Q: The target is a bacterial acetyltransferase: MRAFNAVGYADAAGKYAILKEMLGGVGRNVLIASNVQIYTATHSVIPEERRLSGGGDACITIAKPVTIKDNAWIGGGAIILPGVTIGEGTTIGAGSVVTKDIPDRCVAIGSHCRMIRTL

The starting design is an 85-residue minibinder: QDFNLRILLPSGDVLVVEIDENGNVRARLRDPDGDYDDDGVEIVRVFIDEFGRLVIIVRVRDSDGNLYRVVLYISPYELRIQIFQ

Structure prediction before any mutation:
């Protein structure tokens, strides 16, 4: 097989890997409003821990998957930080910065995002 | 396994983007009454950009007649949804 066919398969496999890694944690009936950003990669806040020995462009990246459980509603402009789980049926208020897990069936808003009522 | 994203538009319409395990993308528009309007949506482009992001560009005419360009950026580290009117 020529390299072109291998590239075709890699493109399909590459698309699936991206989809699974990012979207595999997004549950059923999740509603996402505009300008929502979900991040699953971060770096140490300690500058020395971010650098690889030997220099160069590379930076140490830490993967922390995000889970958004079924029936959640993510309000417009919300930012979901790495490693967060948003509970089933929970509403995240617009403009929130979600830095830690949010329980099931609640409304949470703010930066940093906090539960303000249960449903 | 298929993936499903539901994107709330300013009109209250919901853009439903389905992506199959092969990376094929389909889009449907559901109005606030729950009715689908497949004529109100067109997938303009689907590609992997130079940064390795899956980019999906959709043109939408909502139930109020407003025109949007919806751009999804999907990567191993970021999901970003931008809506341009």
């Amino acid at each position: 097989m020529r390299a072109f066919n291998a590239v075709g398969y890699a493109d399909a496999a590459g698309k699936y890997a991206i989809l699974k890694e990012m979207l595999g944690g997004v549950g059923r009936n999740v509603l996402i409003a505009s300008n929502v950003q979900i991040y699953t990669a971060t770096h140490s806040v300690i500058p020395e821990e971010r650098r690889l020995s030997g220099g160069g462009d590379a930076c140490i990246t830490i993967a922390k998957p995000v889970t958004i459980k079924d029936n959640a509603w993510i309000g417009g402009g919300a930012i979901i930080l790495p490693g967060v789980t948003i509970g089933e049926g929970t509403t995240i208020g617009a403009g929130s910065v979600v830095t830690k897990d949010i329980p099931d069936r609640c409304v949470a808003i703010g930066s940093h995002c906090r539960m303000i009522r249960t449903l | 396994q298929d993936f499903n994203l539901r994107i709330l538009l300013p009109s209250g319409d919901v853009l439903v983007v389905e992506i199959d395990e092969n990376g094929n993308v389909r889009a449907r528009l559901r109005d606030p009454d729950g009715d689908y309007d497949d004529d109100g949506v067109e997938i303009v482009r689907v590609f992997i950009d130079e940064f390795g992001r899956l980019v999906i560009i959709v043109r939408v005419r909502d139930s109020d007649g407003n025109l949007y360009r919806v751009v999804l950026y999907i990567s191993p580290y970021e999901l970003r949804i931008q809506i341009f009117q």

How does it sit?

A: Binder strands 1 and 7 form backbone hydrogen bonds with target I32, N35, V36 and I38, while binder F3, L5, I74 and L79 cover a largely hydrophobic helical patch around target L19, M22 and L23. All structures and outcomes here are computed predictions, untested by experiment.

Q: The first round is Y77N. This binder loop residue touches target A41 and bonds backbone to backbone with T40. How does it fare?

A: It is predicted to fare far worse, with no reliable pose. Asparagine can make the same backbone bond, so the ring may help support the loop in this design.

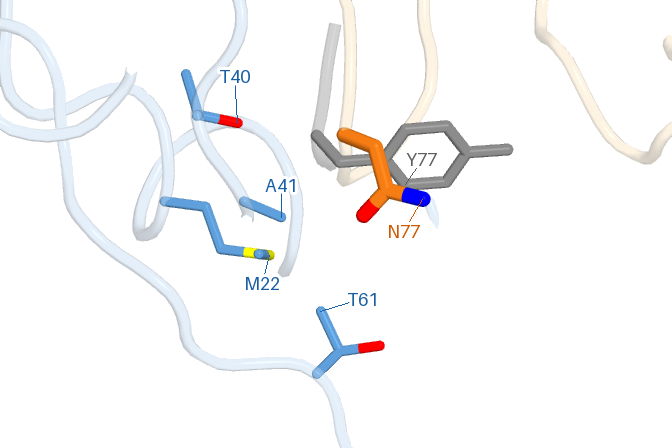
Y77N near target T40 and A41, with the old side chain gray, the new one orange and target residues blue. Only one of the repeated predictions is pictured each time, with dashes for its possible hydrogen bonds; the description keeps to bonds found in a majority of the models.

Q: Evaluate N24W+I81V. N24, on strand 3, has no steady contact; I81, on strand 7, touches target I32 and pairs with N35 and V36.

A: A better predicted binder, and the new reference. W24 reaches target F4 and N5, while V81 keeps isoleucine's contacts. Added aromatic surface or an easier strand fit could be responsible.

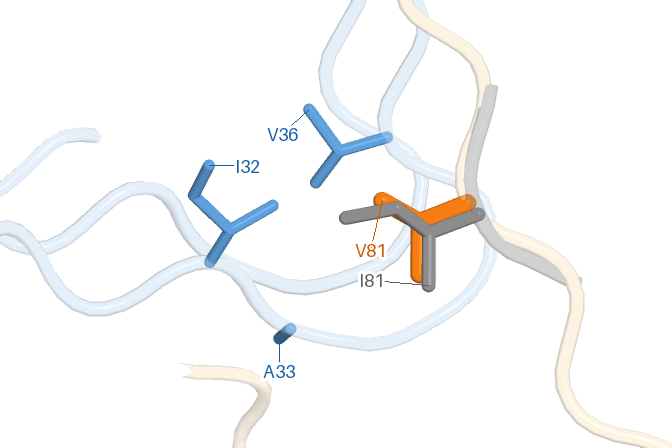
I81V beside target I32, A33 and V36.

Q: L5, on strand 1, rests against target L23, and Y77 bonds to target T40. Is binding impaired by L5H+Y77E?

A: Yes, severely in the prediction, which finds no dependable pose. A polar histidine may suit the leucine patch poorly, though glutamate could also contribute.

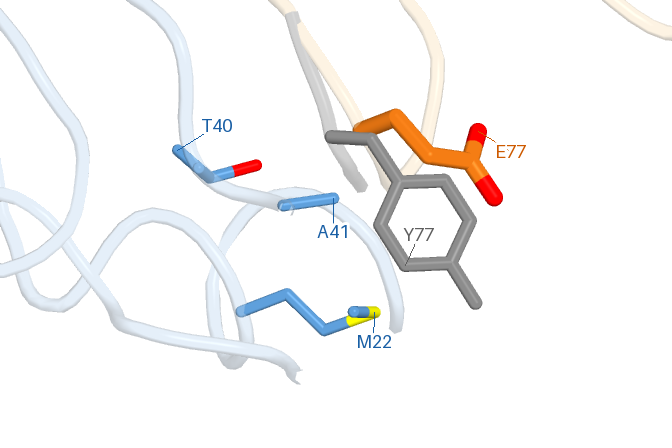
Y77E near target M22, T40 and A41.

Q: On strand 7, L79 contacts target M22 and I38, and R80 hydrogen-bonds to target Q37. How does L79W+R80E fare?

A: Far worse, with no settled pose predicted. Tryptophan may overcrowd leucine's space, but the charge reversal is another possible cause.

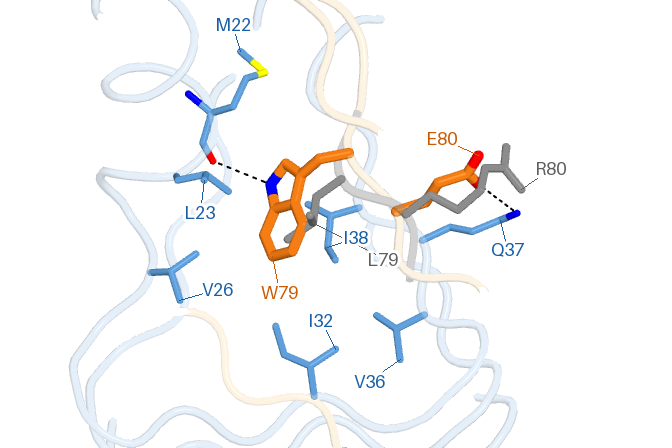
L79W+R80E among target M22, Q37 and I38.

Q: Evaluate E21L+L79V. Binder loop residue E21 touches target Y16, and L79 meets target M22 and I38.

A: A far worse predicted binder, of uncertain placement. Both failures involving position 79 suggest that leucine's shape matters, although neither isolates it.

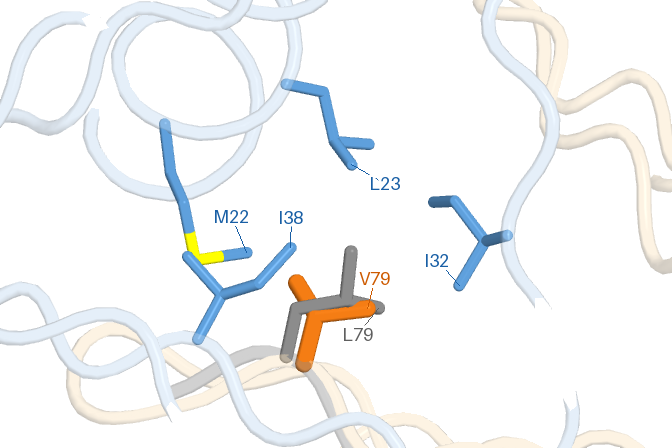
L79V near target M22, L23 and I38.

Q: R80 both lies against target Q37 and hydrogen-bonds to it. Is binding impaired by R80V?

A: No, predicted binding is about preserved, and the reference stays. V80 still touches target Q37 in a shifted pose, so the hydrogen bond seems dispensable.

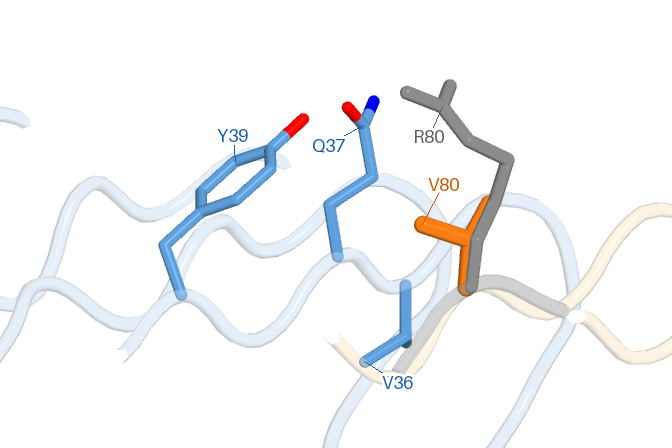
R80V beside target V36, Q37 and Y39.

Q: I74, on strand 6, nestles against target L19, M22 and L23. How does I74S fare?

A: It is predicted to fare far worse, without a convincing pose. Small, polar serine probably leaves this greasy patch poorly covered.

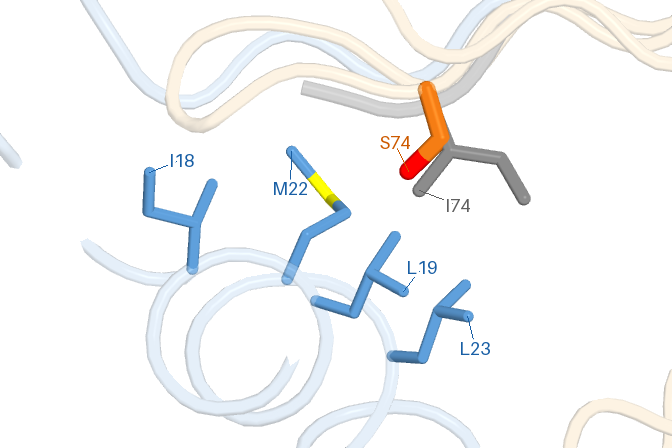
I74S facing target L19, M22 and L23.

Q: Evaluate A27P+Y77F. A27, on strand 3, grazes target M1, and Y77 bonds to target T40.

A: About equivalent in the prediction, so neither is kept. P27 has no steady contact, while F77 retains the backbone bond and touches target A41. The tyrosine hydroxyl appears unnecessary.

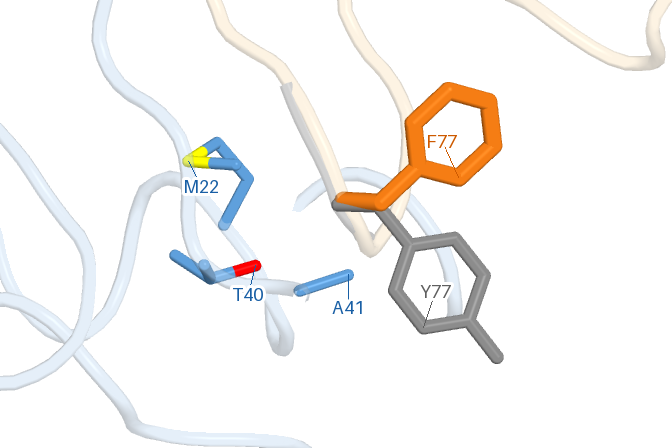
Y77F near target M22, T40 and A41.

Q: L5 contacts target L23, and V46, on strand 4, just brushes target K15. Is binding impaired by L5V+V46L?

A: Yes, predicted binding falls sharply and the pose becomes uncertain. Valine may fall short of target L23, or leucine may crowd its surroundings.

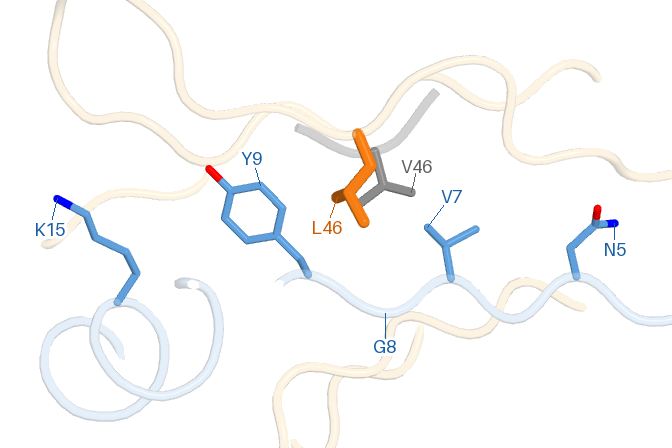
V46L near target V7, Y9 and K15.

Q: Binder loop residue D38 scarcely reaches target M1, and E78, on strand 7, lies against target Y39. How does D38E+E78M fare?

A: It is predicted to fare worse. E38 gains a salt bridge with target R2 and M78 still meets target Y39, but W24 loses target F4. A new charge pair may earn little if exposed to water.

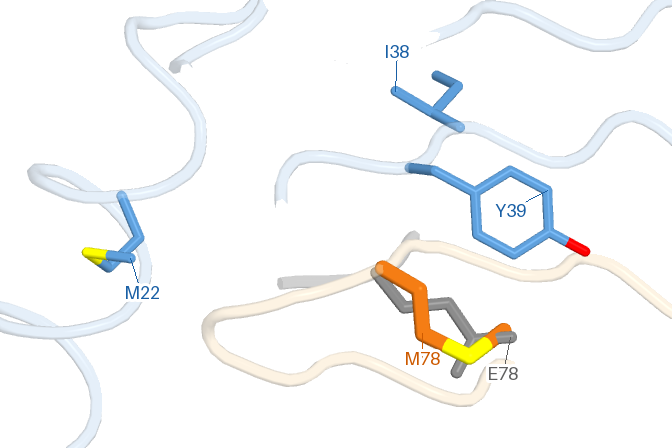
E78M beside target I38 and Y39.

Q: W24 covers target F4 and N5, and Y77 bonds to target T40. Is binding impaired by W24D+Y77N?

A: No, modelled binding is about preserved, and the reference stands. D24 has no steady contact; N77 keeps the backbone bond and touches target A41. The earlier harm from Y77N apparently depends on the surrounding sequence, in a way the contacts don't explain.

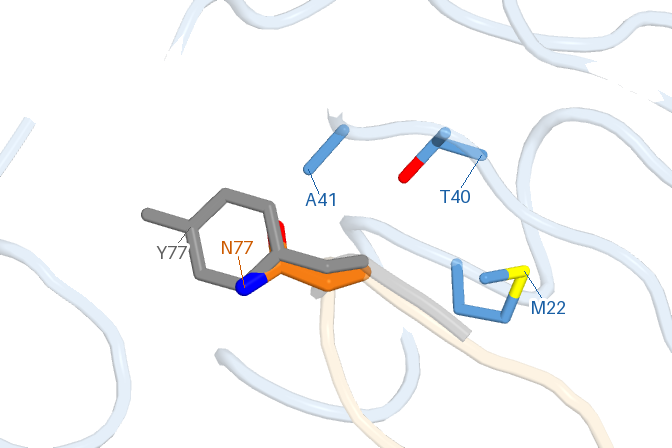
Y77N near target M22, T40 and A41.

Q: Evaluate P76E+E78Y. Binder loop residue P76 touches target I18 and E21, with a backbone bond to T40; E78 contacts target Y39.

A: A better predicted binder, which becomes the reference. E76 keeps target I18 and T40, and Y78 lies against target Y39. Elsewhere, binder G23 pairs with the backbone of target Y9, and W24 moves to target V7. Aromatic packing or a loop freed from proline may help.

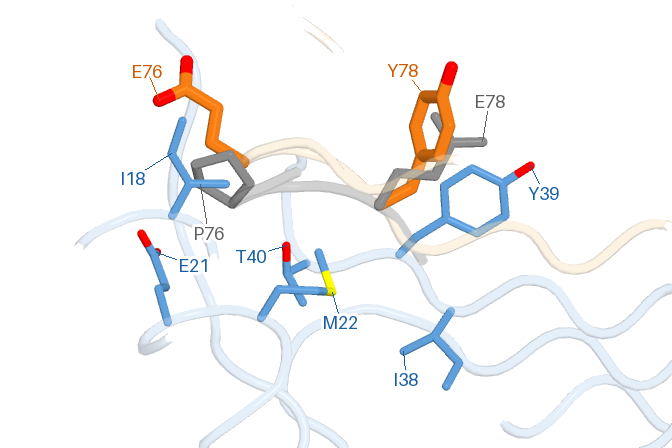
P76E+E78Y among target I18, Y39 and T40.

Q: I74 now contacts target L19 and M22, and E76 meets target I18 and T40. How does I74L+E76H fare?

A: Far worse, by prediction. H76 keeps glutamate's contacts, but L74 loses target M22, and binder L5 loses target L23. Isoleucine's branching may fit the helix better, though histidine cannot be cleared.

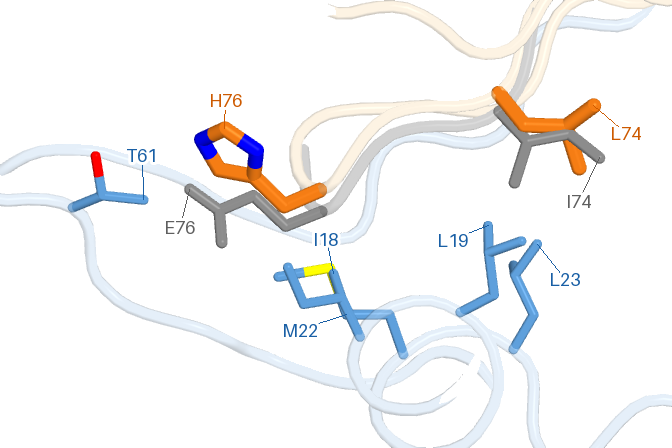
I74L+E76H near target I18, L19 and M22.

Q: Evaluate F47Y+V81I. F47, on strand 4, has no steady contact, and V81 pairs with target N35 and V36.

A: A far worse predicted binder. Y47 stays off the interface and I81 adds contact with target I32, but binder I19 loses target Y9 and E76 loses target I18. Together with the earlier gain, this hints that valine fits position 81 better, without isolating it.

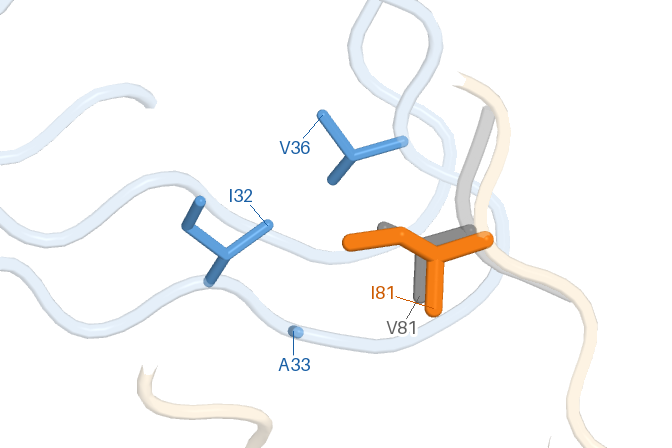
V81I beside target I32, A33 and V36.

Q: I83, on strand 7, rests on target S34. Is binding impaired by I83V?

A: Not at all; predicted binding is enhanced, and this becomes the reference. V83 still meets target S34, and binder Q1 gains contact with target Y16. The smaller side chain may sit more easily against the target loop.

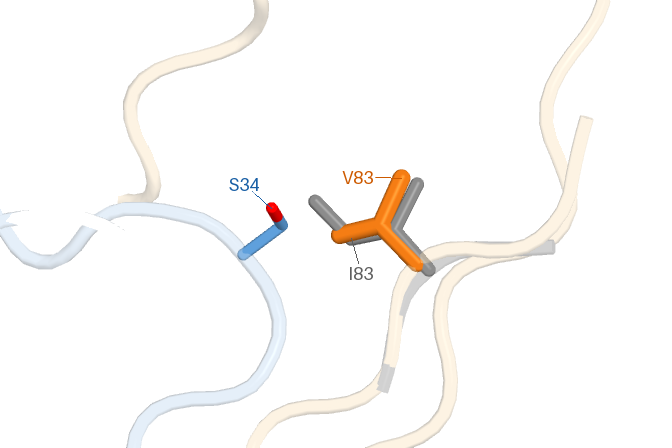
I83V beside target S34.

Q: V81 makes backbone bonds with target N35 and V36. How does V81D fare?

A: It is predicted to fare far worse, with no trustworthy pose. Aspartate is a poor strand former, and its charge probably clashes with the hydrophobic surroundings.

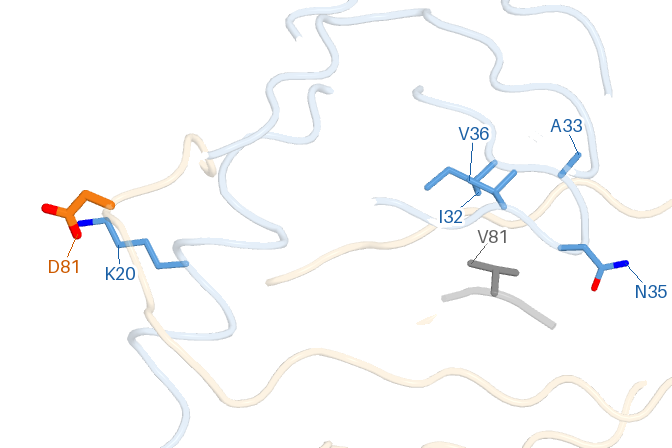
V81D, laid onto the earlier design's pose, near target I32, N35 and V36.

Q: Evaluate F3W+E76Q. F3, on strand 1, contacts target Y16, L19, K20 and L23; E76 meets target I18 and T40.

A: A worse predicted binder. W3 hydrogen-bonds to target Y16 and reaches G24 but loses L19, while Q76 keeps glutamate's contacts. The larger ring may fit less well, or the lost charge may matter.

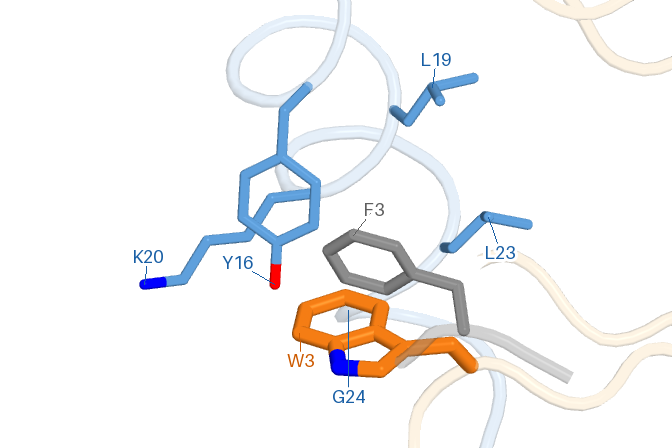
F3W against target Y16, L19, K20 and L23.

Q: V25, on strand 3, pairs with the backbone of target V7 and touches Y9. Is binding impaired by V25L?

A: Yes, greatly, in the prediction. The pose shifts, L25 only grazes target L19, and binder F3 loses target Y16 and L19. The longer side chain probably disrupts the strand pairing.

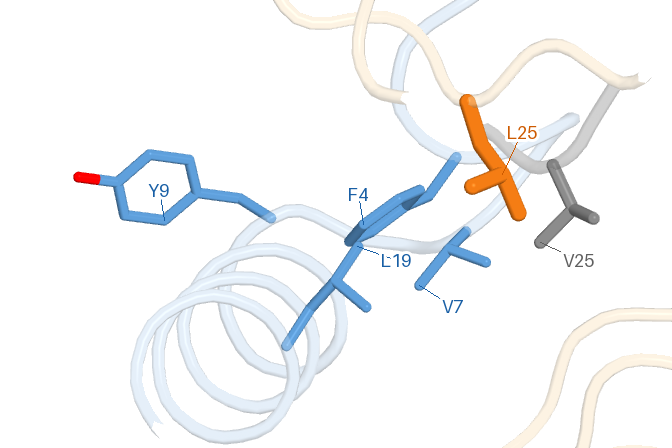
V25L among target V7, Y9 and L19.

Q: Which design is best overall?

A: The one carrying N24W+P76E+E78Y+I81V+I83V, predicted to bind far better than the start and with a confident interface: QDFNLRILLPSGDVLVVEIDENGWVRARLRDPDGDYDDDGVEIVRVFIDEFGRLVIIVRVRDSDGNLYRVVLYISEYYLRVQVFQ

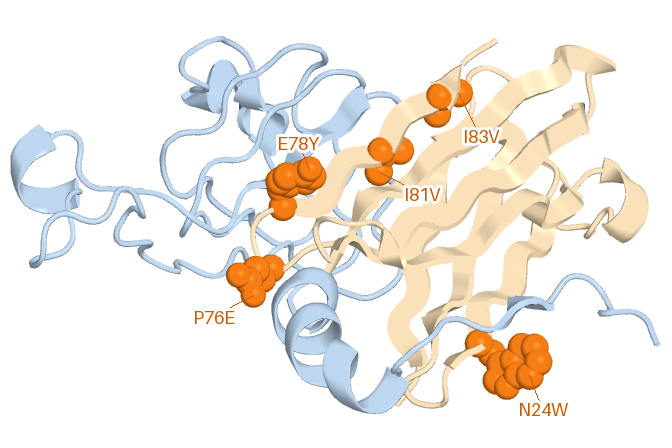
The final complex, with the target pale blue, the binder pale orange and side chains that differ from the start as orange spheres.

Q: What does this target want from a binder?

A: The predictions favor backbone pairing supported by closely fitted hydrophobic side chains. Binder strand 1 pairs with target I32, strand 3 with target V7 and Y9, and strand 7 and its preceding loop with the target stretch from N35 to T40. Compact valines suit binder positions 25, 81 and 83, while binder F3, L5, I74 and L79 cover the helix around target L19, M22 and L23.

Binder W24, E76 and Y78 belong to favored combinations, though their separate contributions are unknown. Position 80 tolerates valine, and position 77 tolerates change in some backgrounds. The predictions argue against serine at 74, aspartate at 81 and extra length at 25, and, less directly, against reshaping the other side chains that face the helix.